The target is a DUF7294 domain-containing protein, possibly a single domain of it.

Target sequence: MGATQRTMTDALSHIFVNFSKRKVTLVDDEGYEKDVHWQFNSIGAEGFSETISQIQEIVDNDLITYCFAVK

Starting nanobody, numbered sequentially along the chain: QVQLVESGGGLVQPGGSLRLSCAASGFSFYPLYVGWYRQAPGKQRELVARFNMFGKTEYADSVKGRFTISGDNAKNTVYLQMNSLKPEDTAVYYCNALVIPEEGGGGPEDYWGQGTQVTVSS

Backbone model:
């Protein structure tokens, strides 16, 4: 089966941002999750930061949970 | 690869209606934004209507109450229903998506369709 996109018009229910893992987890209203990771190098740091900035422009902060755990 | 293909443009009289379609492929998850921009000759491209990744819609003031953006997830397609068309709506209409890269990439990337011409003429 090819990649099946969940929806172009349905809504996400929550977003988790994990700074320790440079990871964003996107959660839809059916509980399906998608993890996106960035590399631990300068390109990955920039991509992670740009993505968080764009999400923050779209989303009320109560729909975002930030993880600051070391390791 | 993300691909966006528009269709449904054409020539219509003032007061008429058209429905534009944007068939999308290659998304691994919801785009940050997906929607429609337009560009008239000699003018800058402007937002018409878009969804964000939480399902909220945004419309340009000039089209509110006349245009409706919608989607059909089974067909992976976004629509723009354009009612009460005016000569000022004449433009090339572009589908656009802002997409988080699948893995290990940089920041979000914009994708654009080729455009479809809408002409409103009396």
């Amino acid at each position: 089966m090819g990649a099946t996109q969940r929806t172009m018009t349905d809504a996400l229910s929550h977003i988790f941002v994990n700074f320790s893992k440079r990871k964003v987890t996107l959660v839809d209203d059916e509980g399906y999750e998608k993890d996106v990771h960035w590399q631990f190098n300068s390109i990955g740091a920039e991509g992670f930061s740009e993505t968080i900035s764009q999400i923050q422009e779209i989303v009320d902060n109560d729909l975002i949970t930030y993880c600051f755990a070391v390791k | 690869q993300v691909q966006l293909v528009e269709s449904g443009g054409g020539l219509v009289q003032p007061g008429g209606s058209l429905r534009l379609s944007c068939a999308a492929s290659g998304f691994s998850f919801y785009p940050l934004y997906v929607g429609w921009y337009r560009q008239a000759p000699g003018k800058q491209r402007e937002l018409v209507a878009r969804f964000n990744m939480f399902g909220k819609t945004e419309y340009a003031d000039s089209v509110k109450g006349r245009f409706t953006i919608s989607g059909d997830n089974a067909k992976n397609t976004v629509y723009l229903q354009m009612n009460s068309l005016k000569p000022e709506d004449t433009a090339v209409y572009y589908c656009n998506a802002l997409v988080i890269p699948e893995e290990g990439g940089g920041g979000p990337e914009d994708y654009w369709g080729q455009g479809t011409q809408v002409t409103v003429s009396s």

All structures and outcomes here come from computational prediction, and no affinity has been measured.

## Variant 1: F29→L

F29 in the binder's CDR1 rests against target L12, L26, Y32 and K34. Once it becomes leucine, the binder is predicted to grip about as tightly as the starting design, which remains the current lead. L29 finds no stable contact, so the ring's packing appears dispensable.

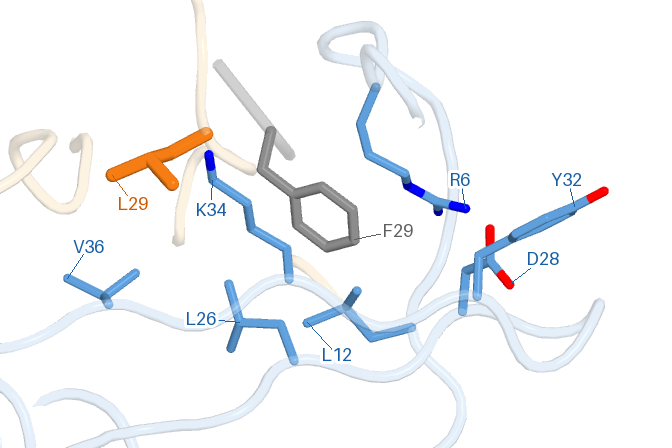
F29→L near target L12, L26, Y32 and K34, with the old side chain gray, the new one orange and target residues blue. Each close-up shows one of several predicted models, with close polar atoms joined by dashes; the text counts only contacts that most of the models share.

## Variant 2: Y30→F + I100→A + G105→E

Binder Y30 hydrogen-bonds to target D28, I100 in CDR3 packs against target L26, V36, W38 and T51, and G105 grazes target W38. Predicted affinity falls relative to the current lead. The variant cannot be placed reliably on the target. Losing a hydroxyl or shrinking a hydrophobic contact could each matter, but the edits are not separated.

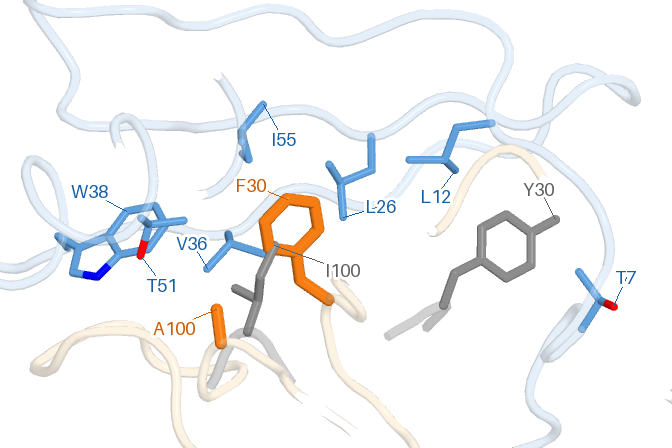
Y30→F and I100→A, laid onto the earlier pose, near target L12, L26, V36 and W38.

## Variant 3: F54→G

F54 in CDR2 covers target L12, S13, I15, V59 and L63. The glycine variant reaches parity with the current lead in predicted binding and is not kept. G54 only skims target L12 and L63, and binder M53 loses its backbone hydrogen bond to L12. The contacts do not explain why this costs so little.

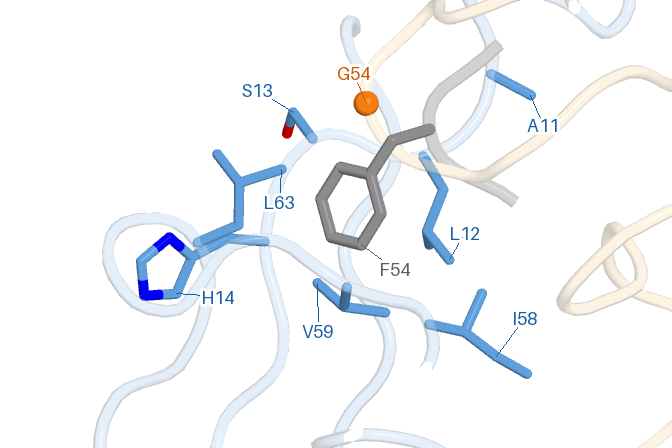
F54→G near target L12, S13, V59 and L63.

## Variant 4: S28→T + G105→S

Binder S28 lightly touches target K34, and G105 brushes target W38. This variant is modelled to associate as readily as the current lead, which stays. Both new side chains remain peripheral, with S105 also skimming target I43 and G44, so small polar replacements probably change little here.

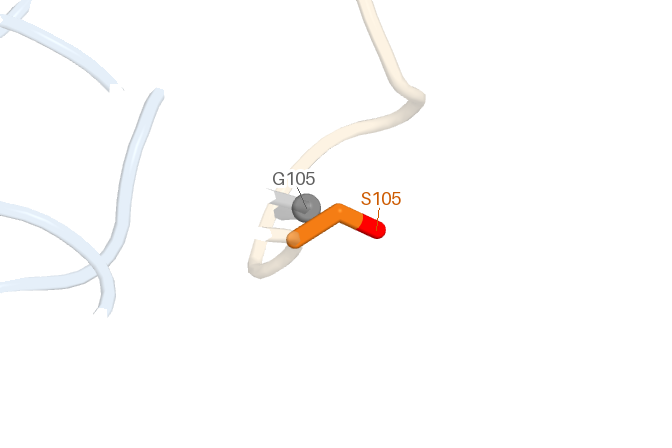
G105→S, with no target residue close enough to be drawn.

## Variant 5: F29→H + G55→W + E103→D

Binder F29 lies against target L12, L26, Y32 and K34, while G55 and E103 just reach target A11 and H37, respectively. For these edits, predicted binding is higher, and the variant becomes the current lead.

W55 packs on target loop residues T9 and A11 and hydrogen-bonds to the T9 backbone. H29 and D103 make only faint contact. Binder K56 gains a salt bridge to target D60, and the backbone hydrogen bond to target W38 passes from G106 to G104. The added polar contacts may help, though no single edit can be credited.

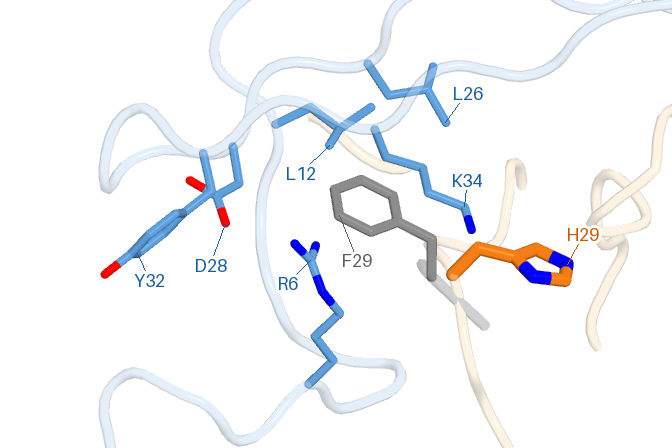
F29→H near target L12, L26, Y32 and K34.

## Variant 6: F27→V + F54→Y + G104→H

Binder F27 packs on target M8, F54 spans target L12 to I15 plus V59 and L63, and the G104 backbone bonds to target W38. Once these edits are made, the binder is expected to grip more loosely than the current lead.

V27 has no lasting contact, and H104 lacks the W38 bond. Y54 leaves the target strand and hydrogen-bonds to the backbone of target I58, while binder M53 loses its backbone bond to target L12. Any of these changes could contribute.

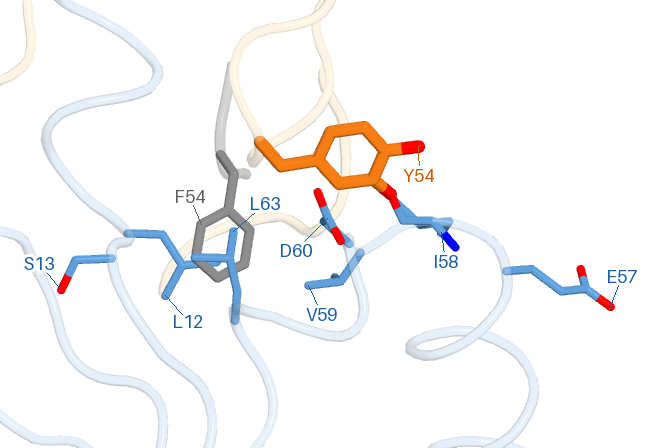
F54→Y near target L12, I58, V59, D60 and L63.

## Variant 7: L32→Y + F54→S + P108→I

Binder L32 contacts target I58, F54 covers the patch around target L12 and V59, and P108 sits on the target helix at E50, T51 and Q54. Predicted affinity drops far below the current lead's, and no dependable pose emerges. Since removing the F54 ring was tolerated earlier, suspicion leans toward the other two edits.

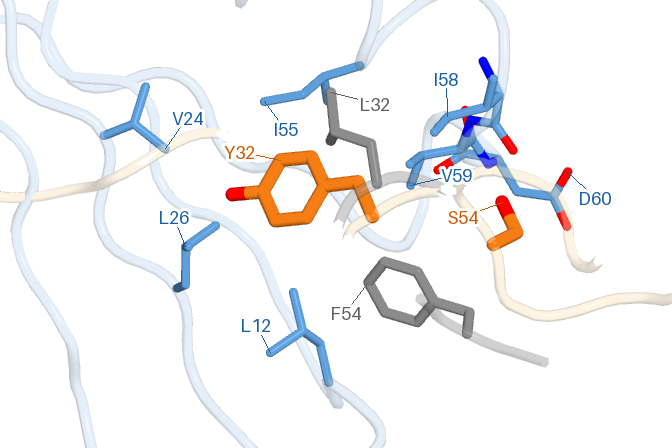
F54→S and L32→Y, laid onto the earlier pose, near target L12, I55, I58 and V59.

## Variant 8: P31→I + W55→G + L98→K

Binder P31 packs on target M8, W55 engages target T9 and A11, and L98 grazes target Q54. The computed result is parity with the current lead, which is retained. I31 keeps the M8 contact, G55 gives up the T9 bond, and K98 hydrogen-bonds to Q54. A gain at one site may offset a loss at another.

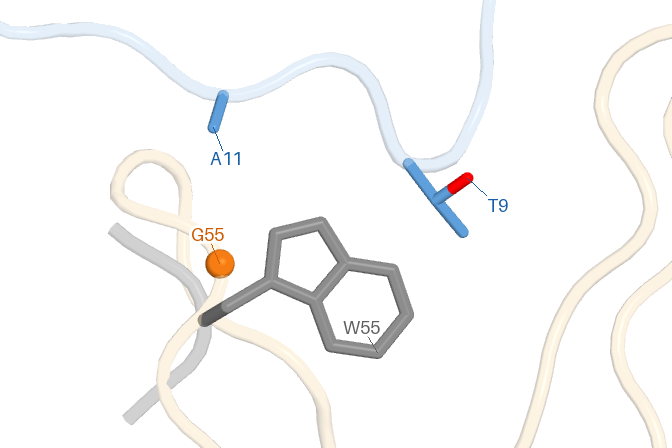
W55→G beside target T9 and A11.

## Variant 9: P108→S

Binder P108 lies against target E50, T51 and Q54. With serine here, the binder is predicted to associate far less readily than the current lead, and its placement becomes uncertain. Proline offers a compact nonpolar surface and restricts the backbone, so it probably both fits the helix and shapes CDR3. This edit alone suggests an explanation for variant 7.

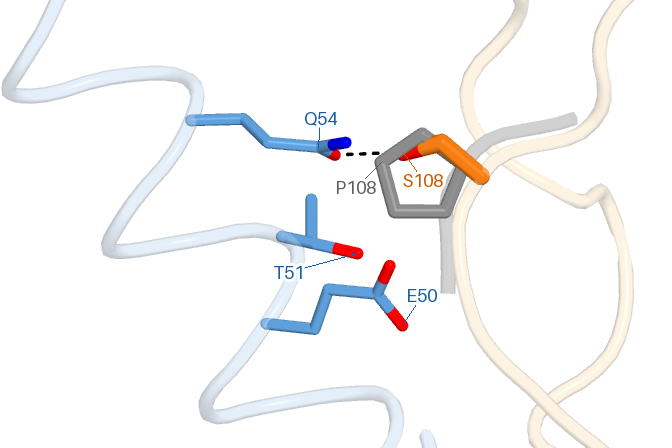
P108→S beside target E50, T51 and Q54.

## Variant 10: G104→S

Binder G104 makes a backbone hydrogen bond to target W38. For G104→S, predicted binding is lower than the current lead's. S104 merely brushes target H37 and W38, and the bond reverts to binder G106, as it did with histidine. Glycine likely permits a close approach or backbone angle that side chains hinder.

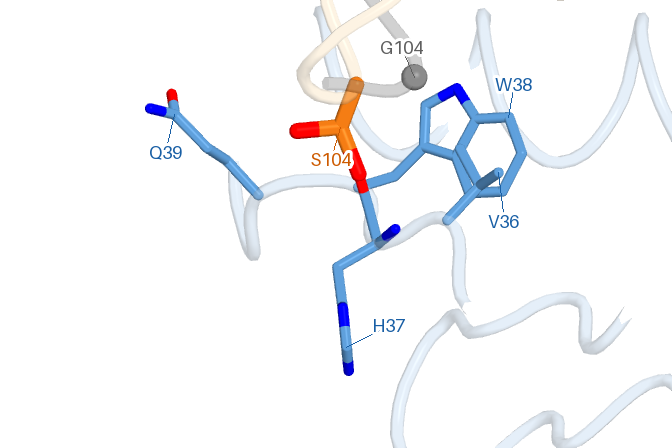
G104→S near target V36, H37 and W38.

## Variant 11: Y30→F

Binder Y30 hydrogen-bonds to target R6 and D28 and also packs against D10, L12 and L26. Once its hydroxyl is removed, the modelled grip is looser than the current lead's. F30 retains only L12, and binder G104 loses its bond to target W38. The hydroxyl seems to position the ring on this partly charged surface.

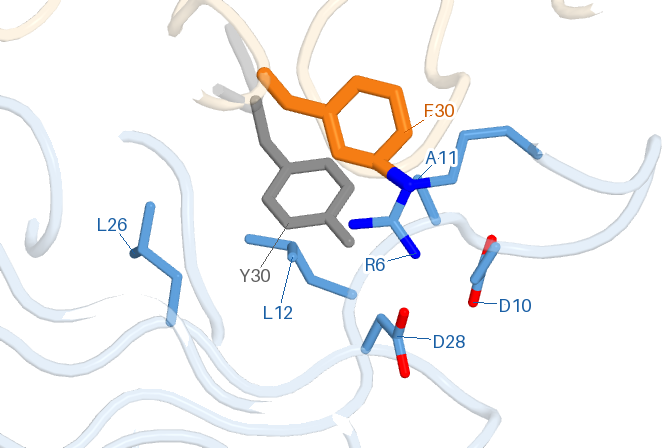
Y30→F near target R6, L12, L26 and D28.

## Variant 12: L32→F + W55→F + I100→L

Binder L32 touches target I58, W55 bonds to the target T9 backbone, and I100 packs against target L26, V36, W38 and T51. Expected affinity is lowered relative to the current lead.

F32 spreads over target Q54, I55 and I58, and binder D103 gains hydrogen bonds to target H37. However, F55 has no ring NH to offer T9, L100 misses W38, and binder G104 loses its W38 bond. These losses may outweigh the additions.

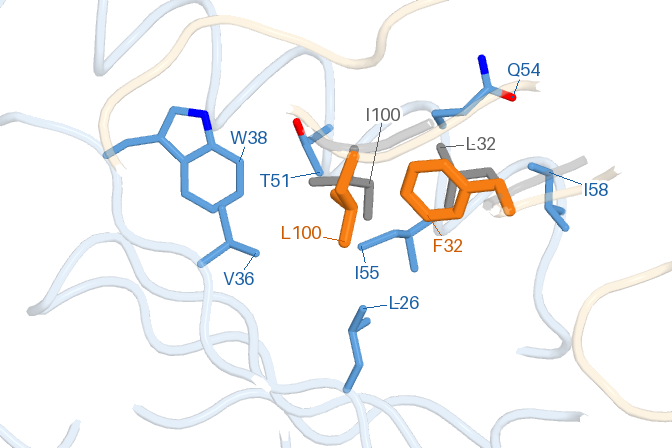
I100→L and L32→F near target V36, W38, T51 and I58.

## Variant 13: P31→L + V34→M

Binder P31 and V34 both pack on target M8. Predicted binding shows a gain, making this variant the current lead.

L31 and M34 still contact M8. Nearby, binder Y30 trades target L12 for V36, while binder M53 reaches target V59 and L98 settles against target Q54. Longer, flexible hydrophobic side chains may fit the methionine better, or replacing proline may let CDR1 adjust. The two edits share the result.

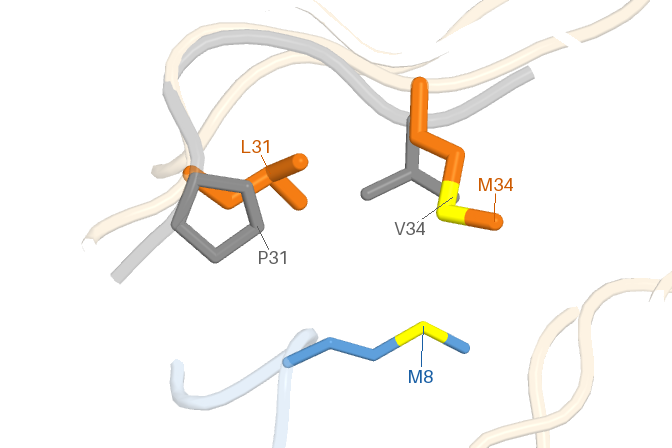
P31→L and V34→M around target M8.

## Variant 14: Y30→Q + F51→L + M53→V

Binder Y30 bonds to target R6 and lies on L26, K34 and V36. F51 skims target T9, and M53 packs on target L12 and V59, pairing backbones with L12. This variant is computed to associate much less readily than the current lead.

Q30 keeps only L26, L51 has no persistent contact, and V53 holds L12 but loses V59. Binder W55 also loses its T9 bond. Smaller side chains probably leave the surface underfilled.

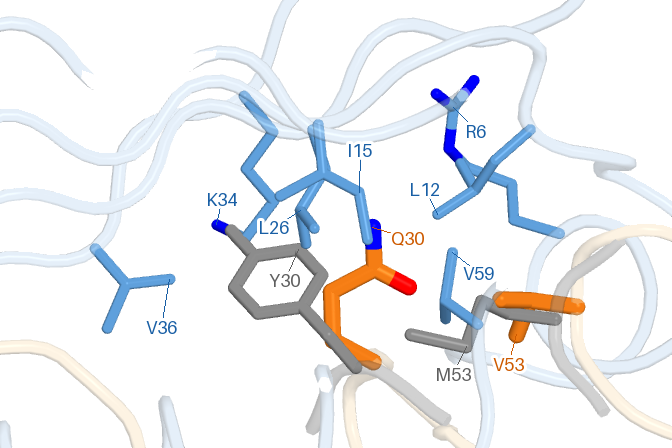
Y30→Q and M53→V near target R6, L12, L26 and V59.

## Variant 15: F27→R + Y30→A + F54→Y

Binder F27 packs along target R6, T7 and M8, Y30 links target R6 to the strand residues around V36, and F54 covers target L12 to I15, V59 and L63. For this combination, predicted binding is lower than the current lead's.

R27 finds no stable partner, A30 hardly reaches target L26, and Y54 retains only L12, V59 and L63. Losing Y30 is a plausible cause, and arginine may also sit poorly near target R6.

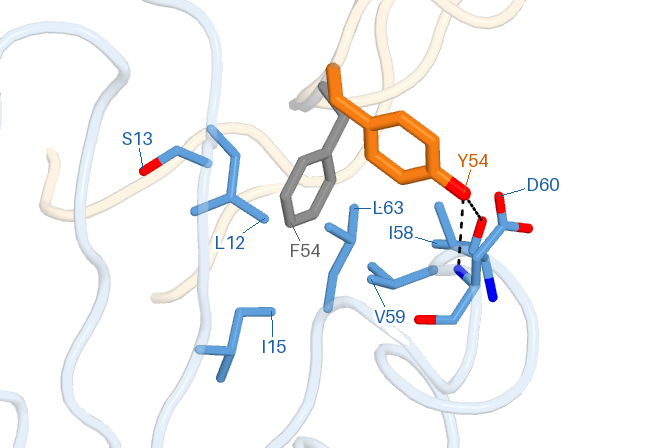
F54→Y near target L12, I15, V59 and L63.

## Variant 16: I100→L + P108→R

Binder I100 contacts target V36, W38 and T51, and P108 rests on target E50, T51 and Q54. Once both change, the predicted grip is far looser than the current lead's, with no trustworthy pose. Losing proline could suffice to explain this, even though arginine might seem suited to target E50.

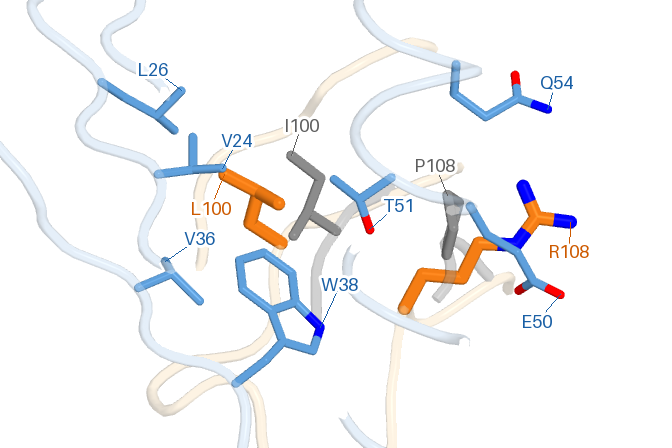
I100→L and P108→R near target V36, W38, E50 and T51.

## Variant 17: D103→H

Binder D103 only brushes target V36 and H37. With histidine, modelled affinity falls sharply from the current lead's. H103 still grazes H37, and binder G106 gains a backbone bond to target W38. These contacts do not explain the drop, though charge or loop shape may matter.

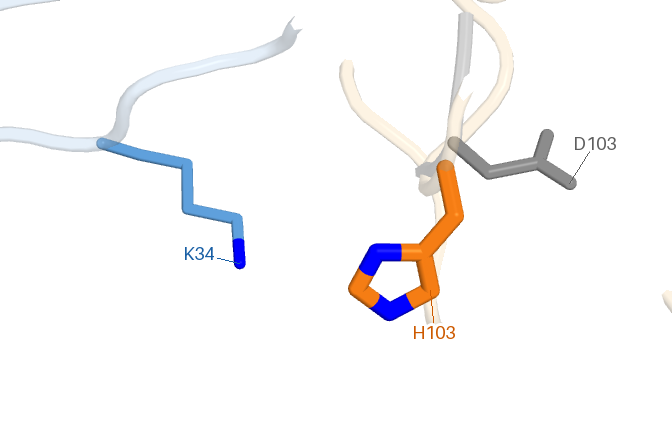
D103→H with target K34.

## Variant 18: L98→R

Binder L98 packs against Q54 on the target helix. The arginine variant gains in predicted binding and becomes the current lead. R98 hydrogen-bonds to Q54, which now packs against binder L32 instead of P108. A long hydrogen-bond donor probably suits this amide better than leucine does. Lysine made a similar bond in variant 8, where other edits obscured its effect.

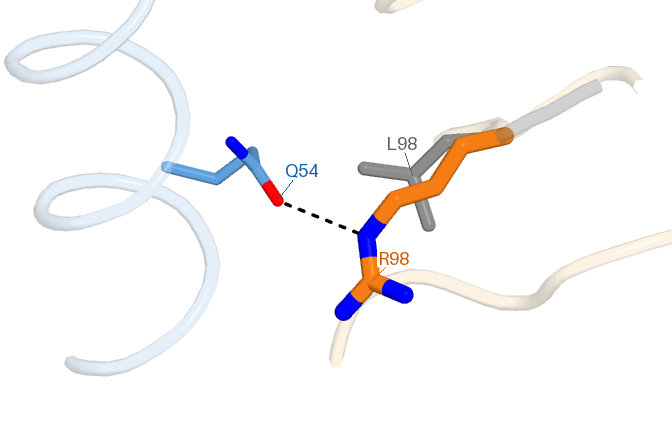
L98→R beside target Q54.

## The final design

The best design carries F29→H + P31→L + V34→M + G55→W + L98→R + E103→D. It is predicted to bind far better than the start, with moderate confidence in the modelled interface.

Final sequence: QVQLVESGGGLVQPGGSLRLSCAASGFSHYLLYMGWYRQAPGKQRELVARFNMFWKTEYADSVKGRFTISGDNAKNTVYLQMNSLKPEDTAVYYCNARVIPEDGGGGPEDYWGQGTQVTVSS

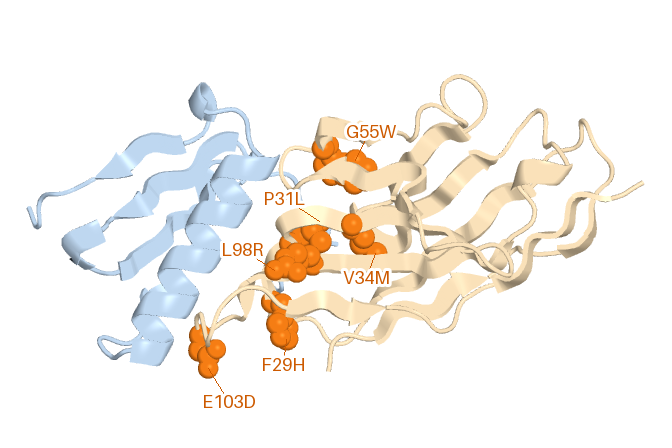
The final complex, with the target pale blue, the binder pale orange and side chains that differ from the start as orange spheres.

## What this target wants

Along the target helix, the predictions favor binder P108 against E50 and T51, arginine at 98 donating to Q54, and L32 on I58. On the target strands, they favor tyrosine at 30, glycine at 104 for the W38 backbone bond, and an acidic residue at 103. Binder I100 bridges target V36, W38 and T51, though it was never changed alone.

Around the target's N-terminal loop, they favor hydrophobic side chains near M8, with F27 retained and L31 and M34 supported as a pair. Binder W55 at target T9, M53 at L12 and K56 at D60 complete the modelled interface, without individual proof of their value. Binder positions 29 and 54 tolerated smaller residues in the starting design despite their extensive packing.

The predictions argue most clearly against replacing binder P108, removing the Y30 hydroxyl, adding a side chain at G104 or putting histidine at 103.